# Shaping a nanobody against a schistosome dynein light chain

A phenylalanine near the N terminus of the target, a dynein light chain from Schistosomatidae, marked the site addressed by this nanobody. It sat in a loop, alongside a strand and two helices carrying both greasy and charged side chains.

Target sequence: MSFGKAVVKNADMEPVMQEDAVQIAAVAREKYEVDKDIATYIKQHFDRKYGRTWHCIVGKQYGSDVSHEERSFIYFFLGDRAILLYKSG

Starting nanobody: EVQLVESGGGVVQPGGSLRLSCAASGFTFSLHGMSWVRQAPGKGPEWVSYISGDGSITRYADSVKGRFTISRDNSKNTLYLQMNSLRPEDTALYYCAKPVLKNGIVDFQLSSQGTLVTVSS

Predicted complex (target, then binder):
Amino acid sequence: MSFGKAVVKNADMEPVMQEDAVQIAAVAREKYEVDKDIATYIKQHFDRKYGRTWHCIVGKQYGSDVSHEERSFIYFFLGDRAILLYKSG
Amino acid sequence: EVQLVESGGGVVQPGGSLRLSCAASGFTFSLHGMSWVRQAPGKGPEWVSYISGDGSITRYADSVKGRFTISRDNSKNTLYLQMNSLRPEDTALYYCAKPVLKNGIVDFQLSSQGTLVTVSS
Repeated sequence: MSFGKAVVKNADMEPVMQEDAVQIAAVAREKYEVDKDIATYIKQHFDRKYGRTWHCIVGKQYGSDVSHEERSFIYFFLGDRAILLYKSG
Repeated sequence: EVQLVESGGGVVQPGGSLRLSCAASGFTFSLHGMSWVRQAPGKGPEWVSYISGDGSITRYADSVKGRFTISRDNSKNTLYLQMNSLRPEDTALYYCAKPVLKNGIVDFQLSSQGTLVTVSS
């Protein structure tokens, strides 16, 4: 039962939205191998469901520093991938 | 607490159809996206389909696209999977699943039992 298990490292986001982020990330990882395609899938889901504009970064190892809207930020690990998802703009 | 109870499985011939149901309780069903996951004998779990809380977004594994249809009835707290053109490789124990955030971890809650689908001649 390793489908979709994630460790949330940092979040400013309602619990249901955090659950949705992980669920859609898990779907994206089942569907795509390329990190950019995974990120696009997650970002487009969030834009459609929660309004524009979301940004998503997927990778194994990276640093980041972003400004984000309140209650619209999550950084989590899904397997060997770090996923940053936030709304800005 | 959260309970997910599947039904509708059975034995069918190749090309046949089944409709699975998942009765949900213990949470606000309409707020949560739901998935179907299956596990064939001797294999790990495989994601099958996803539907958003309001039903406006659906997604399918390539292996089932065009044959399976996920739906939900939020007034009845019930998730469905219509399975058409069934193949022997669809034989599996089918579970409905929802994400749960607890102590900084999101994991998926499955029912304890699932519903068995067997496709054989």

All structures and binding outcomes here were computed, and none was checked by experiment. Residues are numbered sequentially along each chain, without an antibody numbering scheme. Each step made one or more swaps in the running best and was judged against it.

## The rim of the helices

Bearing the G53D swap in CDR2, the binder was predicted to bind more strongly than the start. Glycine had only grazed the target's K49, whereas aspartate formed a salt bridge with it. The binder's R59 also gained a salt bridge to target E30. Giving the lysine a polar partner probably helped, and D53 was carried forward.

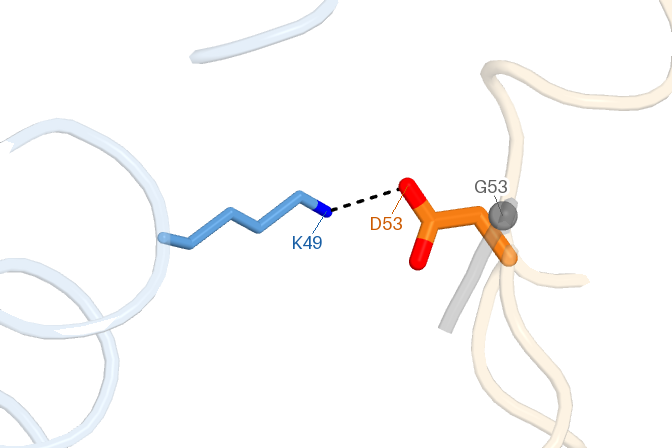
G53D beside target K49, with the old side chain in gray, the new one in orange and target residues in blue. These views use one predicted model apiece and draw its polar contacts as dashes; the text counts only contacts that most of the models share.

## CDR3 and the target's strand

For G104N/V106I, predicted binding was about the same, and the running best stood. Both CDR3 positions kept their backbone hydrogen bonds to the target's strand, 104 with V8 and 106 with A6. Such bonds need no particular side chain, which may explain the tolerance. Isoleucine reached beyond target V22 to V8, Q18 and E19, but the binder's L101 lost contacts with Q18 and E19.

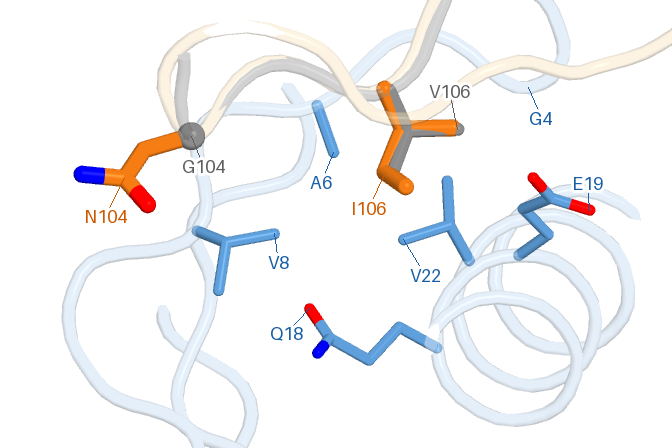
G104N/V106I with target A6, V8, Q18, E19 and V22.

Modelled binding by the P99K/V106W variant trailed far behind that of the running best, and the pair was dropped. The binder's P99 had rested against target E19 and Q23, and its V106 against target V22. The variant could not be placed reliably, so crowding by the two larger side chains is only a guess.

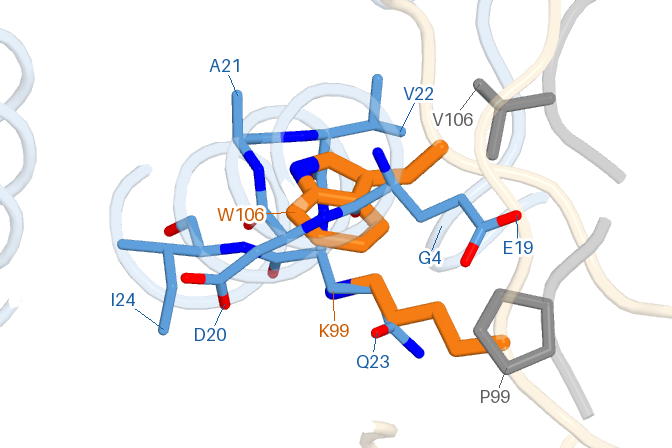
P99K/V106W laid onto the earlier design's pose, near target E19, V22 and Q23.

## The helical face

With Y50R, at the start of CDR2, the binder was predicted to bind far less strongly. Tyrosine had lain against target F3, Q23 and V27, and arginine traded those contacts for a salt bridge to E30. A charge pair was apparently poor compensation for a ring covering this partly hydrophobic patch, and Y50 stayed.

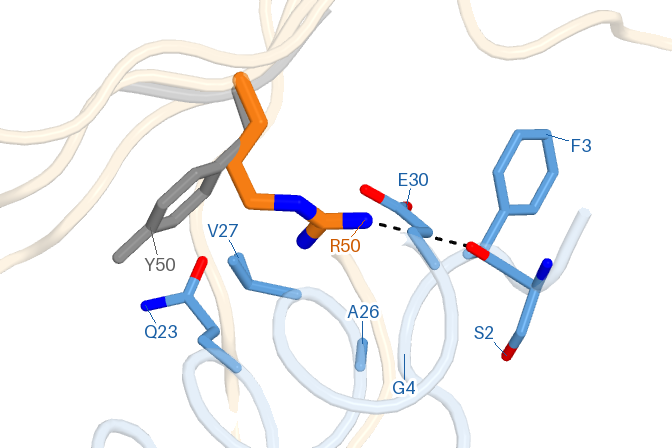
Y50R among target F3, Q23, V27 and E30.

The forecast for I57L was weaker binding, so isoleucine was retained. It had leaned on target V27, while leucine only brushed I24, Y41 and H45, and the binder's R59 lost its salt bridge to target E30. Since the two side chains are isomers, the position of the branch probably mattered more than greasiness.

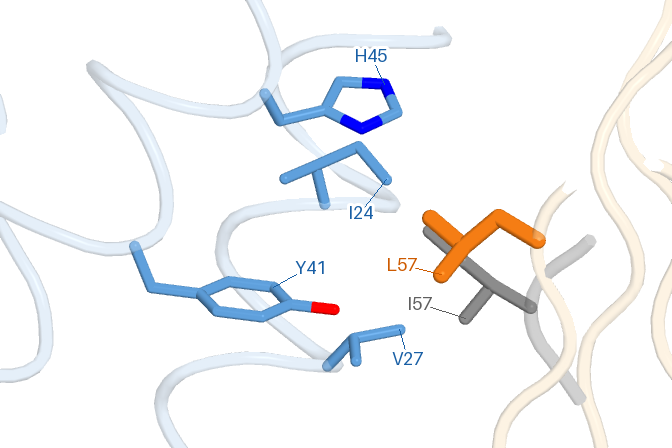
I57L with target I24, V27, Y41 and H45.

Computed binding by G33P/P99E fell far below that of the running best, and neither swap was kept. The binder's G33, in CDR1, had skimmed target Q23, which P99 also touched. No trustworthy pose emerged to explain the result. Proline might have strained CDR1, or glutamate might have been repelled by target E19.

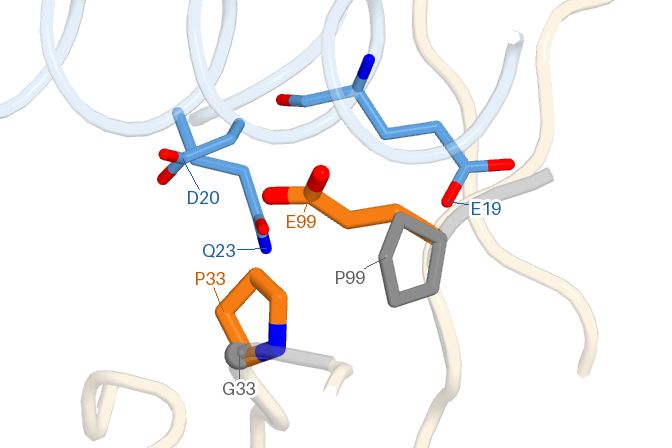
G33P/P99E laid onto the earlier design's pose, beside target E19, D20 and Q23.

Carrying S52Y in CDR2, the binder was expected to bind more strongly. Serine had made no lasting contact. Tyrosine settled against target D20, I24 and H45 and hydrogen-bonded to D20, H45 and K49, while the binder's Y50 gained a hydrogen bond to target Q23. A long ring with a polar tip seemed well suited to spanning the two helices, and Y52 joined the running best.

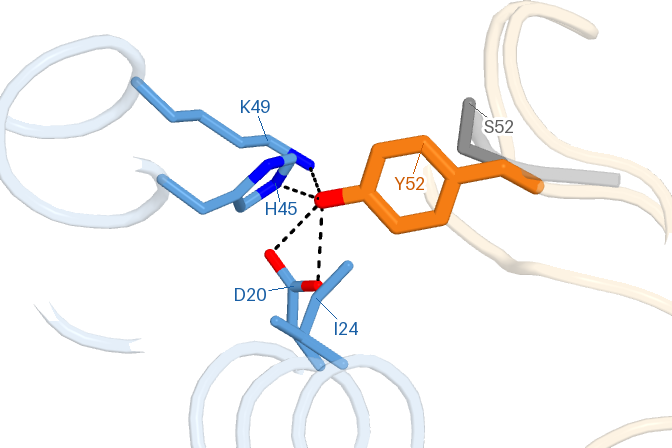
S52Y with target D20, I24, H45 and K49.

## The flanks of CDR3

As for L101M/D107E, the prediction was about the same binding, and the swaps were set aside. Methionine kept leucine's contact with target Q18 but not with P15. Glutamate preserved aspartate's salt bridge to target K5, suggesting that the flexible lysine could accommodate an acid of either length.

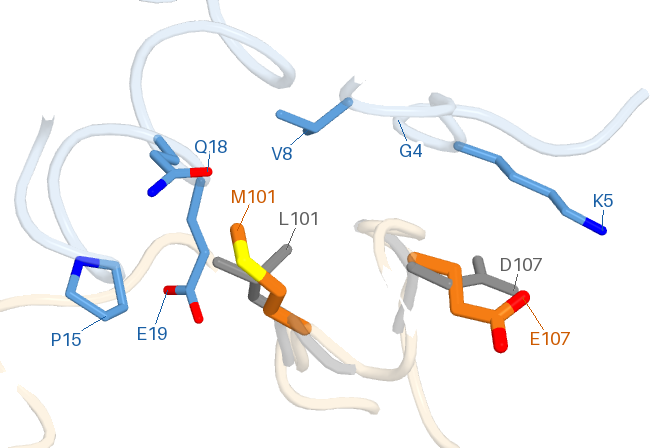
L101M/D107E near target K5, P15 and Q18.

## CDR2 and its surroundings

Predicted binding by Y50H/R59V trailed that of the running best, which remained in place. Histidine retained tyrosine's contacts with target F3 and Q23, including the hydrogen bond. Valine, on the strand leaving CDR2, still touched target F3 and V27 but lost E30, and the binder's H32 came away from target V16. Either swap could have caused the decline.

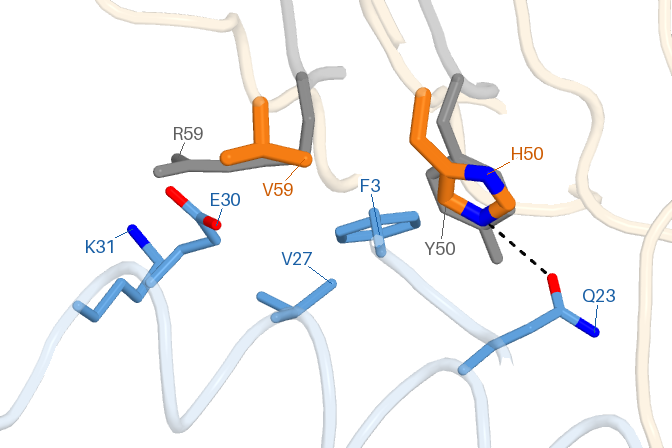
Y50H/R59V with target F3, Q23, V27 and E30.

Bearing D53S/G104N, the binder had roughly unchanged predicted strength, and the pair was not adopted. Position 104 again held its backbone bond to target V8, while serine gave up the salt bridge to target K49. That bridge may have become dispensable now that the binder's Y52 also reached the lysine.

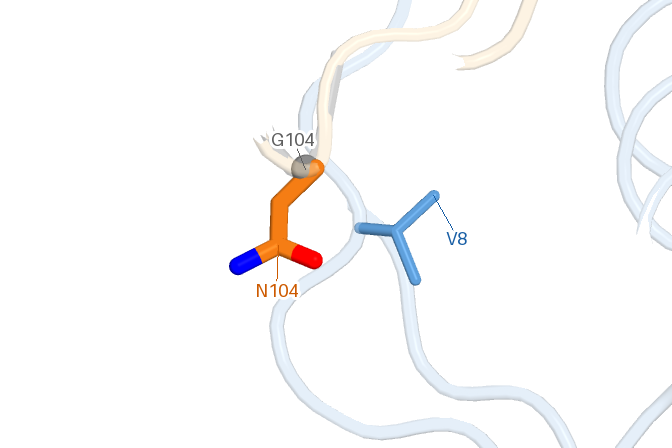
The G104N swap beside target V8.

For R59S/P99N, the computed verdict was far weaker binding, and both were discarded. Serine still touched target F3, but lost V27 and replaced the E30 salt bridge with a hydrogen bond. Asparagine kept target Q23 but lost E19. Every variant lacking the binder's P99 had now fared far worse, hinting that its rigid ring supported CDR3, although it was never replaced alone.

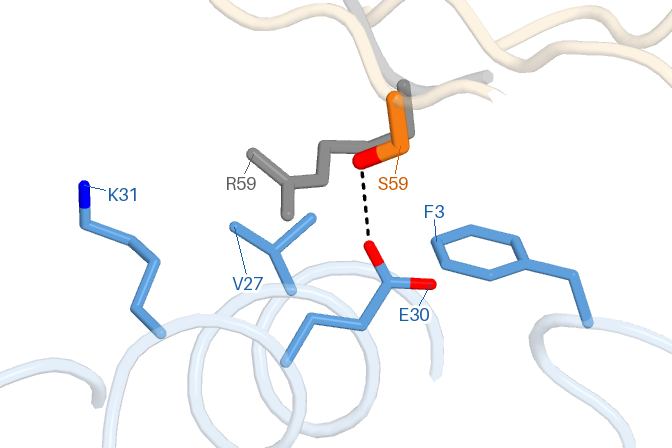
The R59S swap with target F3, V27, E30 and K31.

Modelled binding by Y52L lagged far behind that of the running best, so tyrosine stayed. Leucine made only glancing contact with target D20 and H45 and none of tyrosine's hydrogen bonds. The bond from binder Y50 to target Q23 also disappeared. Hydrophobic bulk alone seemed insufficient for this largely polar patch.

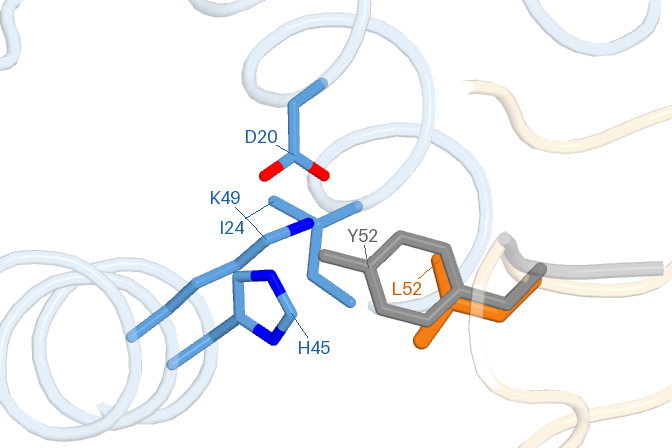
Y52L with target D20, I24, H45 and K49.

With Y52F/R59K, the binder was predicted to bind far less strongly, and the running best held. Phenylalanine lay against target I24, V27 and H45 but, lacking a hydroxyl, lost the hydrogen bonds to D20, H45 and K49. Lysine kept the salt bridge to target E30 while losing F3. The missing hydroxyl was a likely cause, though this step did not isolate it.

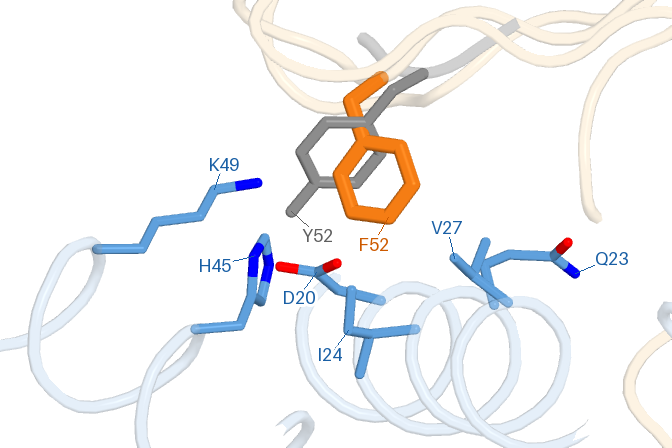
The Y52F swap among target D20, I24, V27, H45 and K49.

## The target's N-terminal loop and the adjoining helices

The prediction for R59P/F108W was stronger binding, and both swaps were carried forward. In CDR3, phenylalanine had touched target Q23. Tryptophan instead nestled against target F3 and K5 and hydrogen-bonded to the F3 backbone, something its ring NH makes possible. Proline kept only target F3, giving up V27 and the E30 salt bridge, while the binder's Y50 picked up V27. Neither swap could be credited alone, but this combination evidently did not need the bridge.

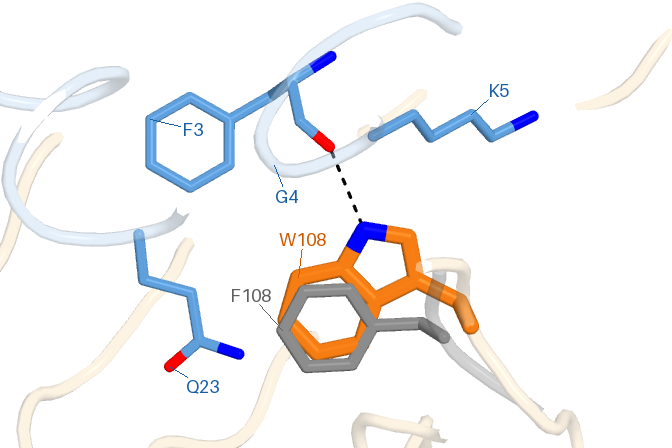
The F108W swap with target F3, G4, K5 and Q23.

Bearing Y52S, a return to the starting residue, the binder was expected to bind less strongly. Serine again found no steady partner. The binder's G33 and S35 gained hydrogen bonds to target Q23, but its Y50 lost that bond and its contact with target F3. The rearrangement apparently could not replace tyrosine's hold on both helices, and Y52 was retained.

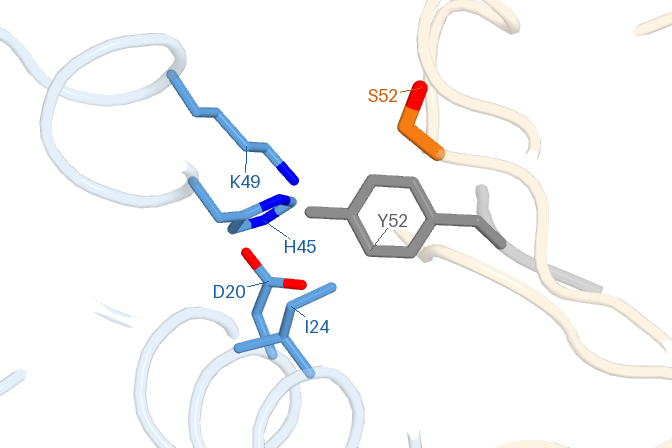
Y52S with target D20, I24, H45 and K49.

Computed binding by Y50V/Y52I fell short of the running best, and the pair was left behind. Valine kept target F3 but lost Q23 and V27, while isoleucine scarcely reached Q23, I24 and H45. Farther off, the binder's W108 no longer rested on target F3 and K5, nor its P99 on target Q23. Removing both tyrosines may have loosened the wider interface.

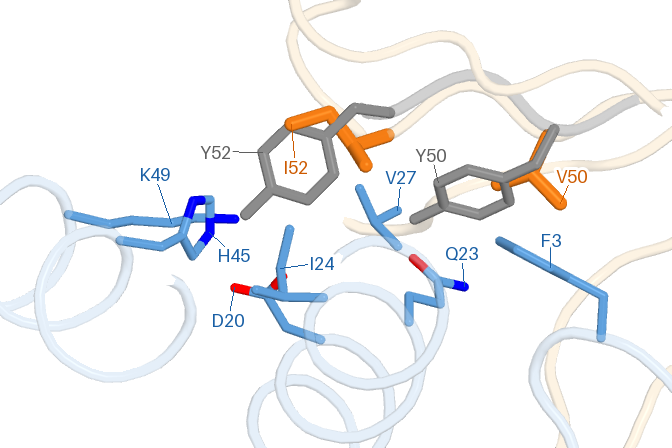
Y50V/Y52I with target F3, D20, Q23, I24, V27, H45 and K49.

## The whole interface

The best design overall carried S52Y/G53D/R59P/F108W. It was predicted to bind far more strongly than the start, with a confidently modelled interface.

Final nanobody: EVQLVESGGGVVQPGGSLRLSCAASGFTFSLHGMSWVRQAPGKGPEWVSYIYDDGSITPYADSVKGRFTISRDNSKNTLYLQMNSLRPEDTALYYCAKPVLKNGIVDWQLSSQGTLVTVSS

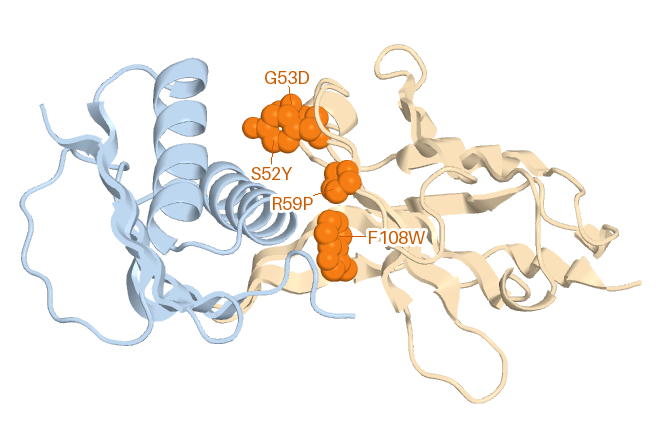
The final complex, with the target in pale blue, the binder in pale orange and side chains that differ from the start as orange spheres.

Against this target, the predictions favored aromatic side chains that could also form hydrogen bonds. The clearest case was the binder's Y52, spanning target D20, I24, H45 and K49. Beside it, binder Y50 covered target F3, Q23 and V27, while binder W108, favored together with P59, engaged the N-terminal loop.

Around that core, the favored binder kept I57 against target V27, a compact P99 against target E19 and Q23, and backbone pairing between CDR3 and the target's strand. Acids at binder positions 53 and 107 complemented target K49 and K5, although D53 appeared optional once Y52 was present. Positions 101, 104, 106 and 107 tolerated modest swaps without predicted gain.

The predictions argued against arginine at binder position 50, leucine at 57, and small or purely hydrophobic residues at 52. On the evidence of paired swaps only, they also argued against replacing P99.